# Antibody substitutions against a Verrucomicrobiota nucleotidyltransferase

The target is a nucleotidyltransferase from Verrucomicrobiota.

Target sequence: MKNKHTILQIIRGIEPEIRDFGVANLWMFGSAARDETIIHDVDFLVEFVDRPSFMAFMNLKFFLEEKIGMPVDLFTKQSCPDRFMRRIKSDLLHVA

Starting antibody Fv, numbered sequentially along each chain: VH: QVQLKESGPGLVQPSQTLSLTCTVSGFSLTSPTVNWVRQATGRGLEWMGGVLTSSFILYNSALKSRLTITRDTSKSQVFLKMHSLQSEDTATYYCARFGYDTKNRLVKIDAWGQGTTVTVSS VL: DIQMTQSPASLSASLGETVTIECRASEDINGELAWYQQKPGKSPQLLIYNANILETGVPSRFSGSGSGTQYSLKINSLQSEDVASYFCQHLGLNQLTFGGGTKLELK

Computed backbone of the complex, before any changes:
């Protein structure tokens, strides 16, 4: 299990590779962003520079899991209802 | 070794609900994920839906109103439930894995089950 | 929704020939395409992903090429075990779409 600080350091170290997937912005949210004592997975919200593709989305999800060593839930603004976005708004931490 | 195996009824009646199980071994459902594809006899392949992340399941828009995909990672199982069956739903149903090429950083569908044939007849 | 048009629908060729199967997308899919082989009575198996990358264990006589809306699968030096149906697939964000398939038979 990794904590918030360690996860953020990993993301900082792979930022160029994250951009190679066509990512404009990446936010962390949920238990990892709140730095909870036990973090089983890491939630990210992604915004792509251009229209997202299945390949860009799934490749990024698997890449982040590889680098972090923890399960990753990945969301786009298009895949989330407005109600869900309002719920996570206070947790959003811009990480890339 | 990676394996997927579909199971369920071979014969169902129209208007009933289909329930299929995909049991996997050789990998954990916590990362590689599973999708469903069907093939009517003598016809092409139709993607039905798949688990993309733990919280995100994508469905074929033509089937979305009557299709539910769920999973139980502790049992290494993915489930398909499809309501309001009709004769057009007669097909071989496959589950298949979304795998990842770490070297090229690319997702692929790299393993398929043997398939299970479902016949919808009155 | 993106349409995938595969041609020809069926093909007969002799051992040792080179065959080409085409797949056209209704819009630019940027190489996000896979090819599958399905032998009679068997499940599909991955041949090529990302338009041109050979899956591990696939013979080098298979190759994929193309860009934009036009993609091809080539089989050099056709072997008897290549008798199968072949499918292209676009992996799109909203849905994954297969081509209609090409049935390859020996003359």
């Amino acid at each position: 299990m990794k904590n918030k600080h360690t996860i953020l350091q990993i993301i900082r170290g792979i930022e160029p590779e994250i951009r190679d997937f066509g990512v404009a912005n990446l936010w962390m949210f949920g238990s990892a962003a709140r730095d909870e004592t036990i973090i089983h997975d890491v939630d990210f919200l992604v915004e792509f520079v251009d229209r997202p593709s299945f390949m860009a989305f799934m490749n990024l999800k698997f890449f982040l899991e590889e680098k972090i060593g923890m399960p990753v839930d990945l969301f786009t603004k298009q895949s989330c209802p407005d109600r869900f976005m309002r719920r996570i708004k206070s947790d959003l931490l811009h990480v890339a | 070794q990676v394996q997927l195996k579909e199971s369920g009824p071979g014969l169902v009646q129209p208007s009933q609900t289909l329930s299929l199980t995909c049991t996997v071994s050789g990998f954990s459902l916590t990362s590689p994920t599973v999708n469903w594809v069907r093939q009517a006899t003598g016809r092409g392949l139709e993607w039905m839906g798949g688990v993309l992340t733990s919280s995100f399941i994508l469905y074929n828009s033509a089937l979305k109103s009557r299709l539910t995909i769920t999973r139980d990672t502790s049992k290494s199982q993915v489930f398909l439930k499809m309501h309001s069956l009709q004769s057009e739903d007669t097909a071989t149903y496959y589950c298949a894995r979304f795998g990842y090429d770490t070297k090229n950083r690319l997702v692929k569908i790299d393993a398929w089950g043997q398939g299970t044939t479902v016949t919808v007849s009155s | 929704d993106i349409q995938m048009t595969q041609s020809p629908a069926s093909l007969s060729a002799s051992l040792g020939e080179t065959v080409t199967i085409e797949c056209r997308a209704s819009e630019d899919i940027n190489g996000e395409l896979a090819w599958y082989q399905q032998k009679p009575g068997k499940s599909p198996q991955l041949l090529i992903y990302n338009a041109n990358i050979l899956e591990t264990g696939v013979p080098s006589r298979f190759s994929g090429s193309g860009s934009g809306t036009q993609y091809s699968l080539k089989i050099n030096s056709l072997q008897s075990e290549d008798v199968a149906s072949y499918f292209c697939q676009h992996l799109g964000l909203n849905q994954l779409t297969f081509g209609g398939g090409t049935k390859l038979e020996l003359k």

All structures and binding outcomes here are computed, and none has been tested experimentally.

## Light-chain L93M

Q: Should I expect light-chain L93M to boost binding?

A: No, expect little change. In CDR-L3, Leu93 touches target Pro52, Ser53 and Phe54; methionine trades Phe54 for Arg51, suggesting some tolerance here. The starting design remains the template, the best design so far.

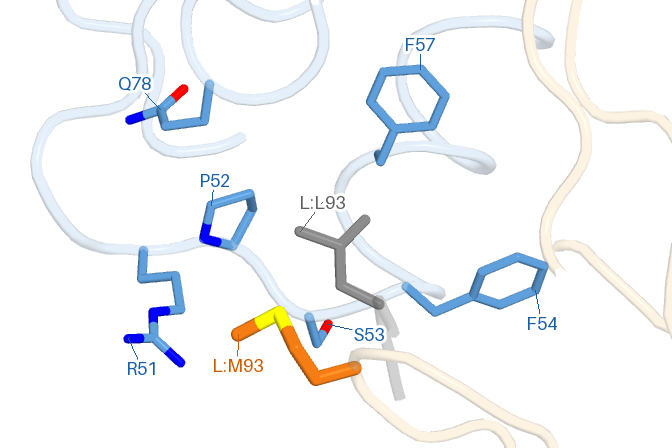
Light-chain L93M near target Arg51, Pro52, Ser53 and Phe54, with the old side chain gray, the new one orange and target residues blue. These views use one predicted model apiece and draw its polar contacts as dashes; the discussion ignores those that don't recur across predictions.

## Heavy-chain S54P and light-chain N94P

Q: What is the expected binding outcome of heavy-chain S54P with light-chain N94P?

A: Probably much improved binding. In CDR-H2, Ser54 hydrogen-bonds to target Asp73, whereas proline rests against it. In CDR-L3, Asn94 has no steady contact, and proline only grazes target Ser79. Heavy-chain Tyr100 gains a hydrogen bond to target Asn59, while heavy-chain Ser31 loses one to Glu65. Proline may stiffen the loops favorably, but neither substitution can be credited alone. Both enter the template.

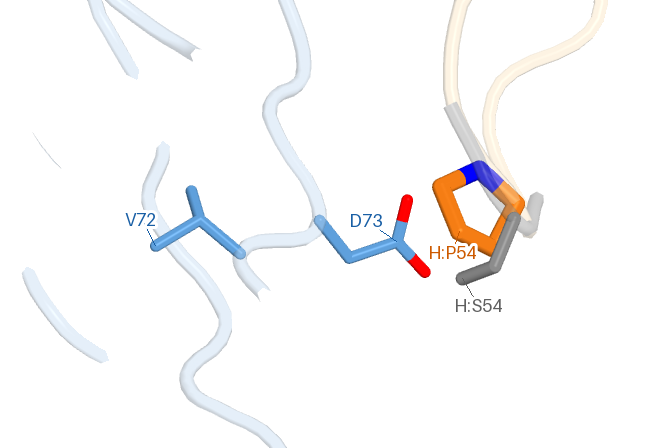
Heavy-chain S54P beside target Val72 and Asp73.

## Heavy-chain V107T

Q: Predict the direction in which heavy-chain V107T shifts affinity.

A: Downward; affinity likely drops sharply. Val107 in CDR-H3 sits against target Phe54, Met55 and Met58, and the threonine variant has no reliable modeled pose. Threonine is similar in shape, so its hydroxyl probably suits this hydrophobic helical surface poorly. The template stands.

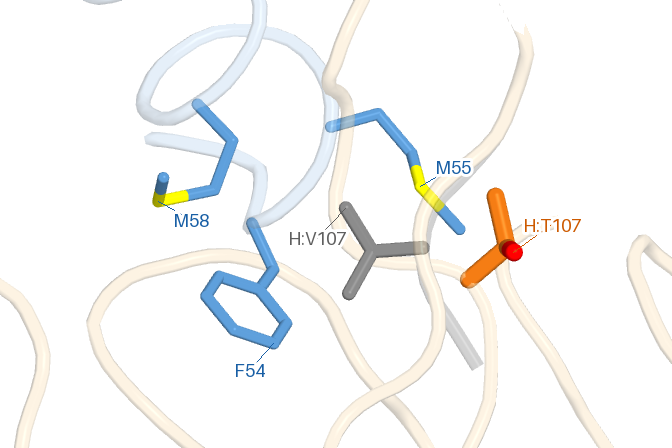
Heavy-chain V107T laid onto the earlier pose, with target Phe54, Met55 and Met58.

## Heavy-chain Y100R

Q: Which is predicted to bind more tightly, heavy-chain Y100R or the template?

A: The template, by a wide margin, so it stays. Tyr100 in CDR-H3 lies against target Phe62 and hydrogen-bonds to Asn59. With arginine, the antibody cannot be placed confidently. A flexible, charged side chain may be a poor replacement for a ring beside phenylalanine.

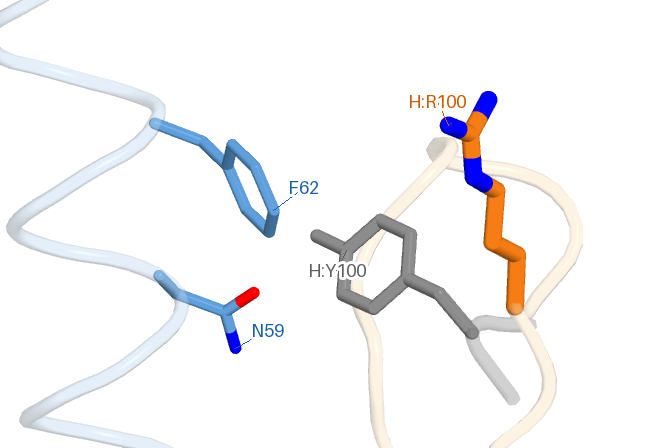
Heavy-chain Y100R near target Asn59 and Phe62.

## Heavy-chain Y100T

Q: Suppose heavy-chain Y100T were introduced. What would happen to binding?

A: It would probably weaken greatly. The modeled pose is again uncertain. Threonine has a hydroxyl but is probably too short to reproduce tyrosine's contacts with target Asn59 and Phe62. Both replacements point to a need for the aromatic ring, and the template keeps it.

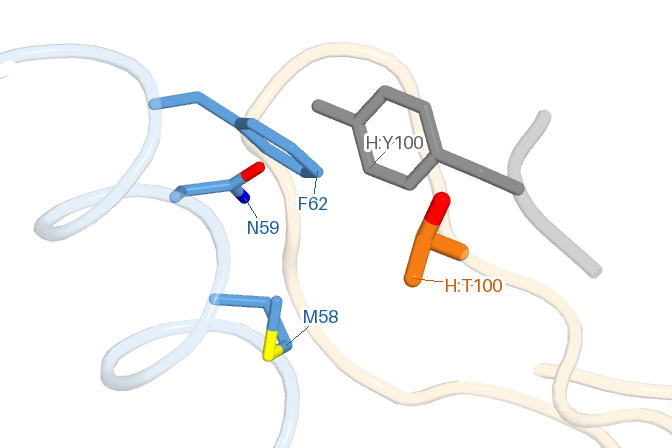
Heavy-chain Y100T laid onto the earlier pose, with target Met58, Asn59 and Phe62.

## Light-chain G92R

Q: Is light-chain G92R likely to gain or lose affinity?

A: Likely neither; affinity probably holds. Gly92 in CDR-L3 only brushes target Pro52, Ser53 and Phe54. Arginine touches target Arg51 and Ser53 and hydrogen-bonds to the Arg51 backbone. These added contacts bring no evident benefit, and the template is unchanged.

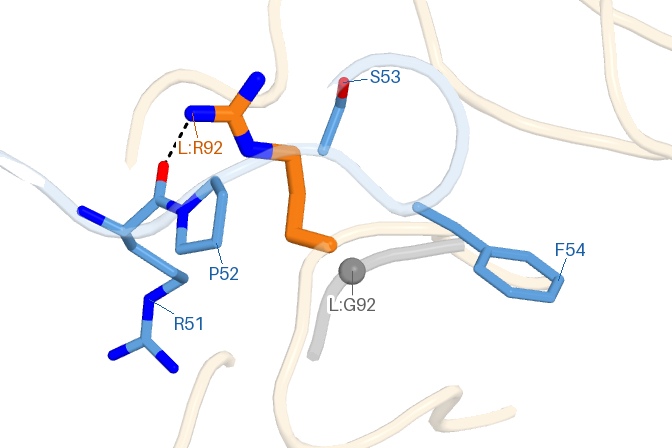
Light-chain G92R beside target Arg51, Pro52, Ser53 and Phe54.

## Heavy-chain F56V

Q: Should I expect heavy-chain F56V to boost binding?

A: Yes, a boost is likely. Phe56 in CDR-H2 contacts target Phe57, Leu74, Phe75, Thr76 and Ser79, while valine just skims Asp73 and Leu74. The pose shifts: heavy-chain Thr33, Leu52 and Pro54 gain contact with target Phe62, Met58 and Val72, respectively, though heavy-chain Thr53 leaves Leu74. Removing the bulky ring may let the antibody settle better. This candidate becomes the template.

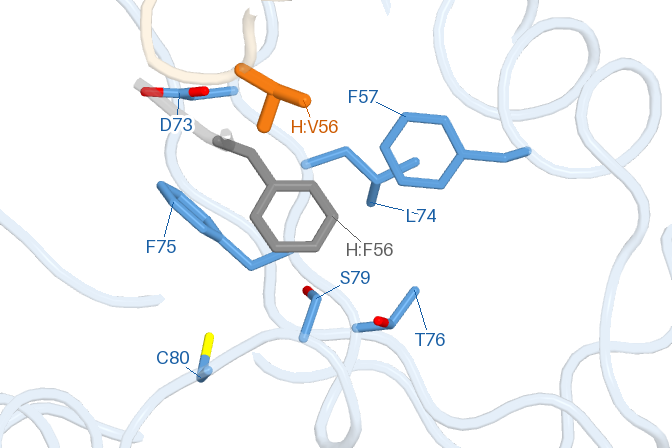
Heavy-chain F56V near target Phe57, Asp73, Leu74, Phe75, Thr76 and Ser79.

## Heavy-chain S55T and light-chain L91V

Q: What is the expected binding outcome of heavy-chain S55T with light-chain L91V?

A: Probably much diminished binding. Ser55 in CDR-H2 hydrogen-bonds to target Asp73 and touches Phe75; threonine keeps only the Phe75 contact. In CDR-L3, shortening Leu91 to valine loses target Met55. The pose also moves. Either branched replacement could be responsible, and neither is kept.

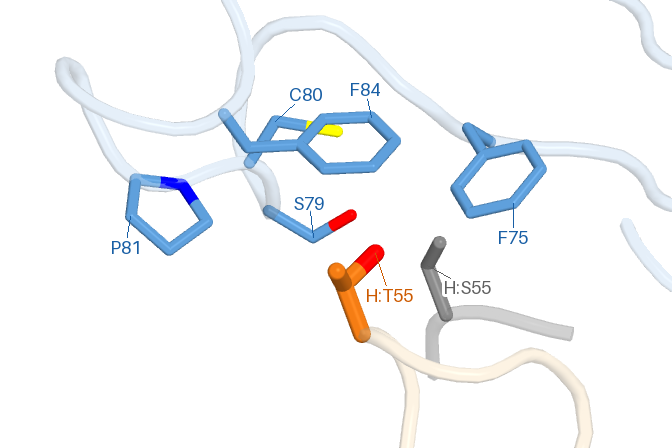
Heavy-chain S55T near target Phe75, Ser79 and Phe84, with the old binder laid onto the new pose.

## Heavy-chain T33L

Q: Predict the direction in which heavy-chain T33L shifts affinity.

A: Downward; affinity likely falls steeply. Thr33 in CDR-H1 touches target Phe62, but leucine finds no steady partner. Heavy-chain Tyr100 and Arg105 also lose contact with target Asn59 and Glu17, respectively. The larger side chain may disturb neighboring CDR-H3. The template keeps threonine.

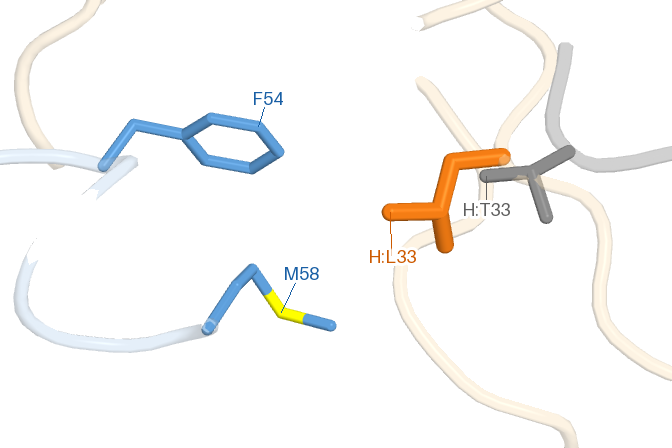
Heavy-chain T33L near target Phe54 and Met58, with the old binder laid onto the new pose.

## Light-chain L96V

Q: Which is predicted to bind more tightly, light-chain L96V or the template?

A: The template does, by far, and is retained. Leucine and valine at this CDR-L3 position both touch target Phe54, and contacts elsewhere show both gains and losses. Valine may fill the space less well, but the contacts do not explain so large a decline.

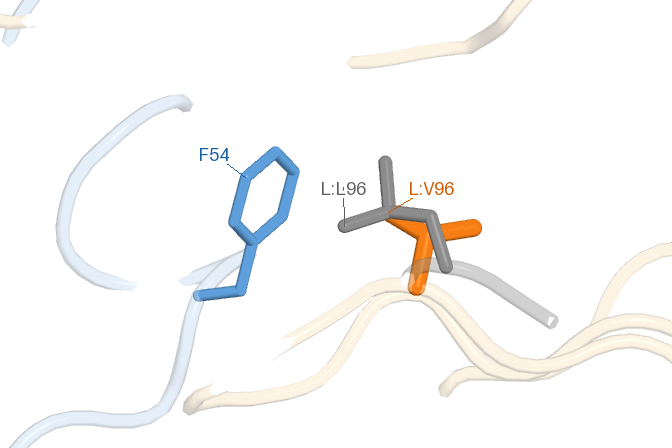
Light-chain L96V beside target Phe54.

## Heavy-chain T102D

Q: Suppose heavy-chain T102D were introduced. What would happen to binding?

A: It would probably weaken severely. Thr102 in CDR-H3 rests against target Glu66, and the aspartate variant yields no dependable pose. Repulsion between neighboring negative charges is a plausible cause. The template stands.

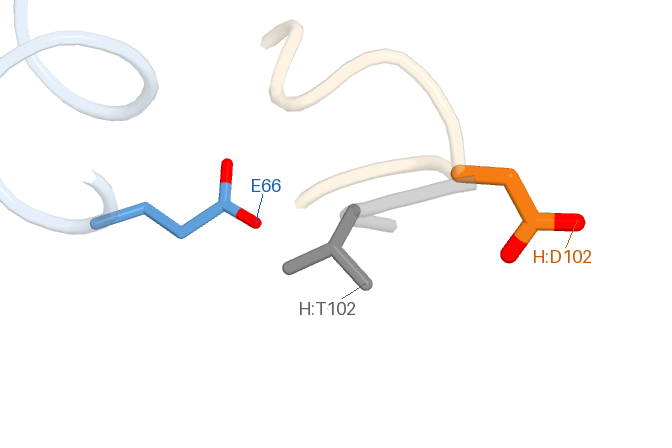
Heavy-chain T102D laid onto the earlier pose, with target Glu66.

## Heavy-chain F98Y

Q: Is heavy-chain F98Y likely to gain or lose affinity?

A: Likely to lose a great deal. Both rings at this CDR-H3 position contact target Phe54, Met58 and Phe62, so the contacts alone give no explanation. Tyrosine's hydroxyl may be costly to bury among these nonpolar residues. The template keeps phenylalanine.

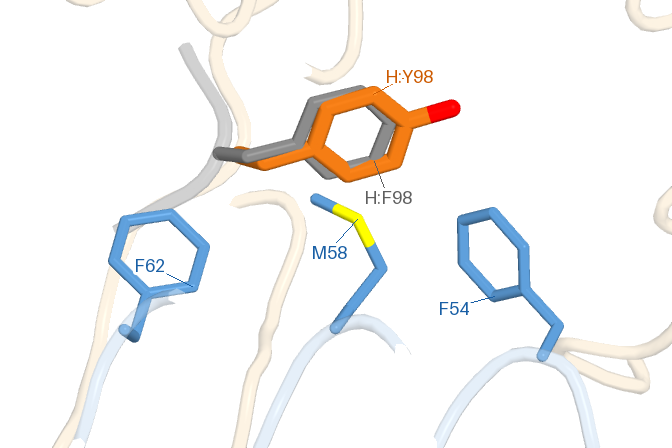
Heavy-chain F98Y among target Phe54, Met58 and Phe62.

## Heavy-chain R105K

Q: Should I expect heavy-chain R105K to boost binding?

A: Yes, a boost is likely. Arg105 in CDR-H3 lies against target Glu17, Phe21 and Phe63. Lysine preserves the aromatic contacts and forms a salt bridge with Glu17. That pairing may outweigh the contacts heavy-chain Thr33 and Tyr100 lose with target Phe62 and Asn59, respectively. Lys105 joins the template.

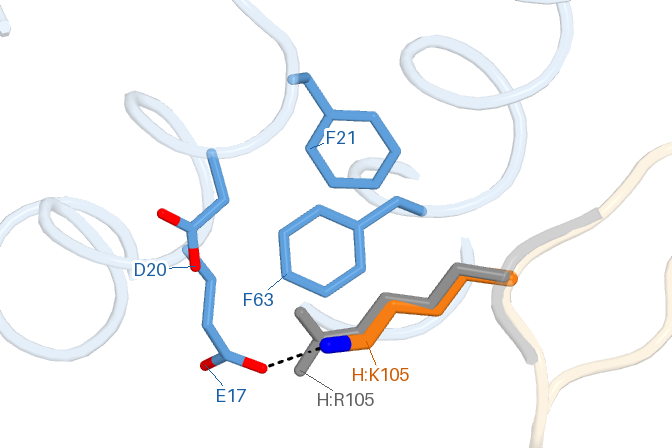
Heavy-chain R105K near target Glu17, Phe21 and Phe63.

## Heavy-chain V107A

Q: What is the expected binding outcome of heavy-chain V107A?

A: Probably unchanged binding. Alanine gives up valine's contacts with target Met55 and Met58 but keeps Phe62 and the backbone hydrogen bond to Asn59. New contacts elsewhere, including heavy-chain Thr33 with target Phe62, may compensate. Alongside V107T, tried on an earlier template, this suggests that nonpolar character matters more than size. Valine stays.

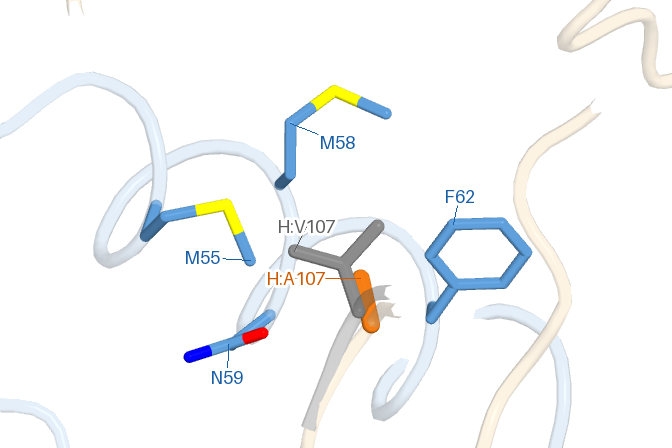
Heavy-chain V107A near target Met55, Met58, Asn59 and Phe62.

## Heavy-chain P54E and Y100R

Q: Predict the direction in which heavy-chain P54E with Y100R shifts affinity.

A: Downward; affinity likely drops sharply. Glutamate replaces proline's packing against target Val72 and Asp73 with a backbone hydrogen bond to Asp73, bringing like charges close. Arginine keeps tyrosine's contact with target Phe62 but loses Phe63, and the pose shifts. Y100R already fared badly alone, so glutamate's share is unclear. Neither is kept.

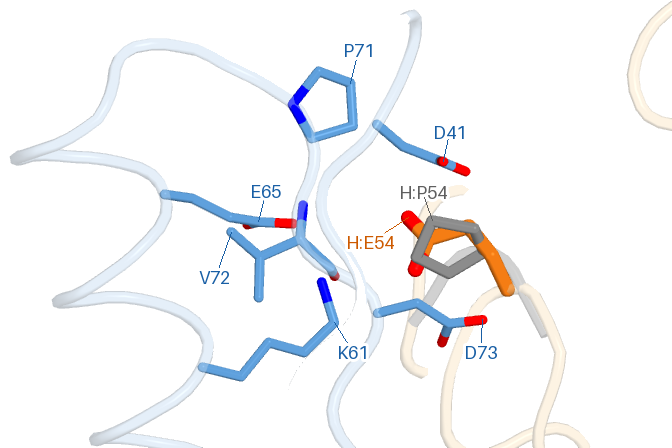
Heavy-chain P54E near target Lys61, Val72 and Asp73.

## Light-chain L91M

Q: Which is predicted to bind more tightly, light-chain L91M or the template?

A: Neither; they look equivalent. Leucine and methionine both touch target Met55, suggesting that either nonpolar side chain has enough reach from this CDR-L3 position. The template keeps leucine.

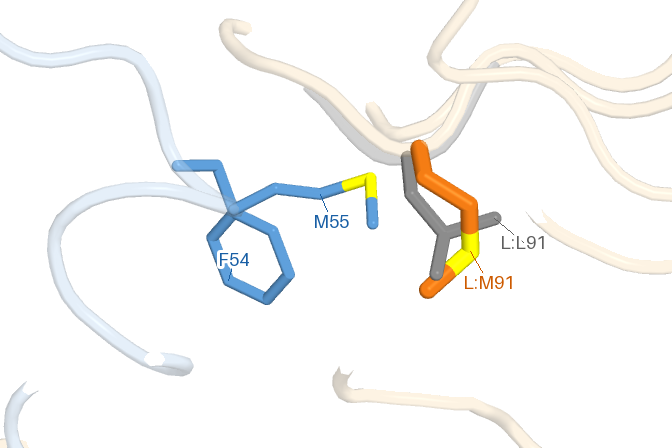
Light-chain L91M beside target Phe54 and Met55.

## Heavy-chain S31R

Q: Suppose heavy-chain S31R were introduced. What would happen to binding?

A: Probably little change at all. Ser31 in CDR-H1 hydrogen-bonds to target Glu65, while arginine makes no steady contact despite its complementary charge. That bond appears dispensable, and the template is unchanged.

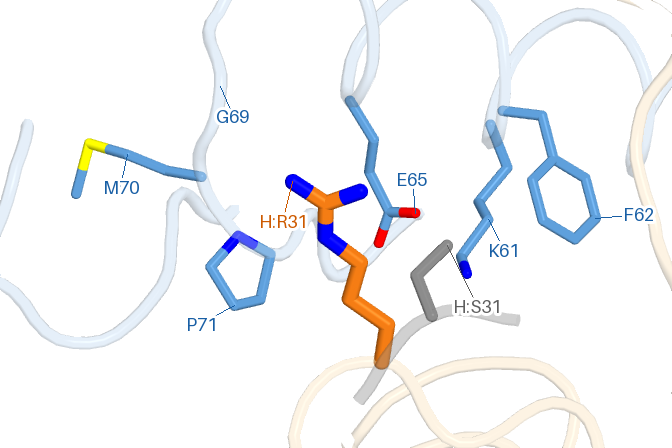
Heavy-chain S31R near target Lys61, Phe62, Glu65 and Pro71.

## Light-chain G92N

Q: Is light-chain G92N likely to gain or lose affinity?

A: Likely neither; affinity probably holds. Glycine only grazes target Phe54, whereas asparagine forms a backbone-to-backbone hydrogen bond with it. Contacts with target Met55 increase, but light-chain Leu93 leaves Phe54. As with G92R, an extra hydrogen bond brings no clear predicted gain, and the template stays.

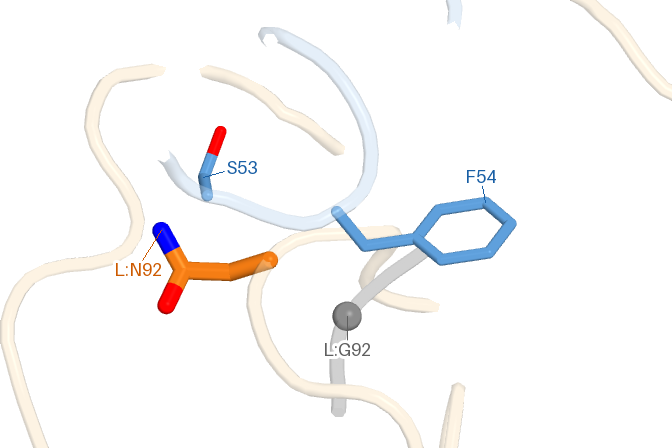
Light-chain G92N beside target Ser53 and Phe54.

## The resulting design

The best design carries heavy-chain S54P, F56V and R105K with light-chain N94P. Its interface is modeled with confidence, and it is predicted to bind far better than the starting design.

Final sequence: VH: QVQLKESGPGLVQPSQTLSLTCTVSGFSLTSPTVNWVRQATGRGLEWMGGVLTPSVILYNSALKSRLTITRDTSKSQVFLKMHSLQSEDTATYYCARFGYDTKNKLVKIDAWGQGTTVTVSS VL: DIQMTQSPASLSASLGETVTIECRASEDINGELAWYQQKPGKSPQLLIYNANILETGVPSRFSGSGSGTQYSLKINSLQSEDVASYFCQHLGLPQLTFGGGTKLELK

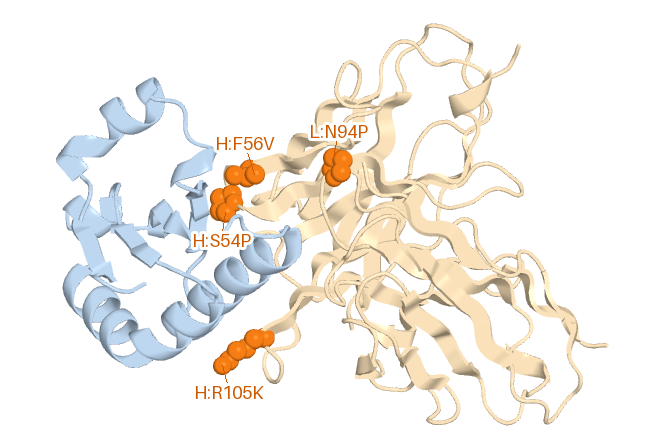
The final complex, with the target pale blue, the binder pale orange and side chains that differ from the start as orange spheres.

## What this target wants from a binder

The predictions favor nonpolar coverage of the target's helical patch at Phe54, Met55, Met58 and Phe62. Heavy-chain Leu52, Phe98 and Val107 and light-chain Leu91 and Leu96 supply it, with heavy-chain Tyr100 adding a ring against target Phe62 and Phe63. Alanine is tolerated at heavy-chain 107, as is methionine at light-chain 91 or 93.

Around this patch, they favor heavy-chain Lys105 paired with target Glu17 and an uncharged heavy-chain Thr102 beside Glu66. Along the target strand from Val72 to Phe75, they favor a compact CDR-H2: Thr53 and Ser55 hydrogen-bonding to target Asp73, valine at 56, and proline at 54, whose benefit appears only together with light-chain Pro94.

They argue against a hydroxyl at heavy-chain 98 or 107, losing the ring at 100, aspartate at 102, leucine at 33, and shortening light-chain Leu96 to valine. The replacements tried at heavy-chain 31 and light-chain 92 offer no predicted advantage.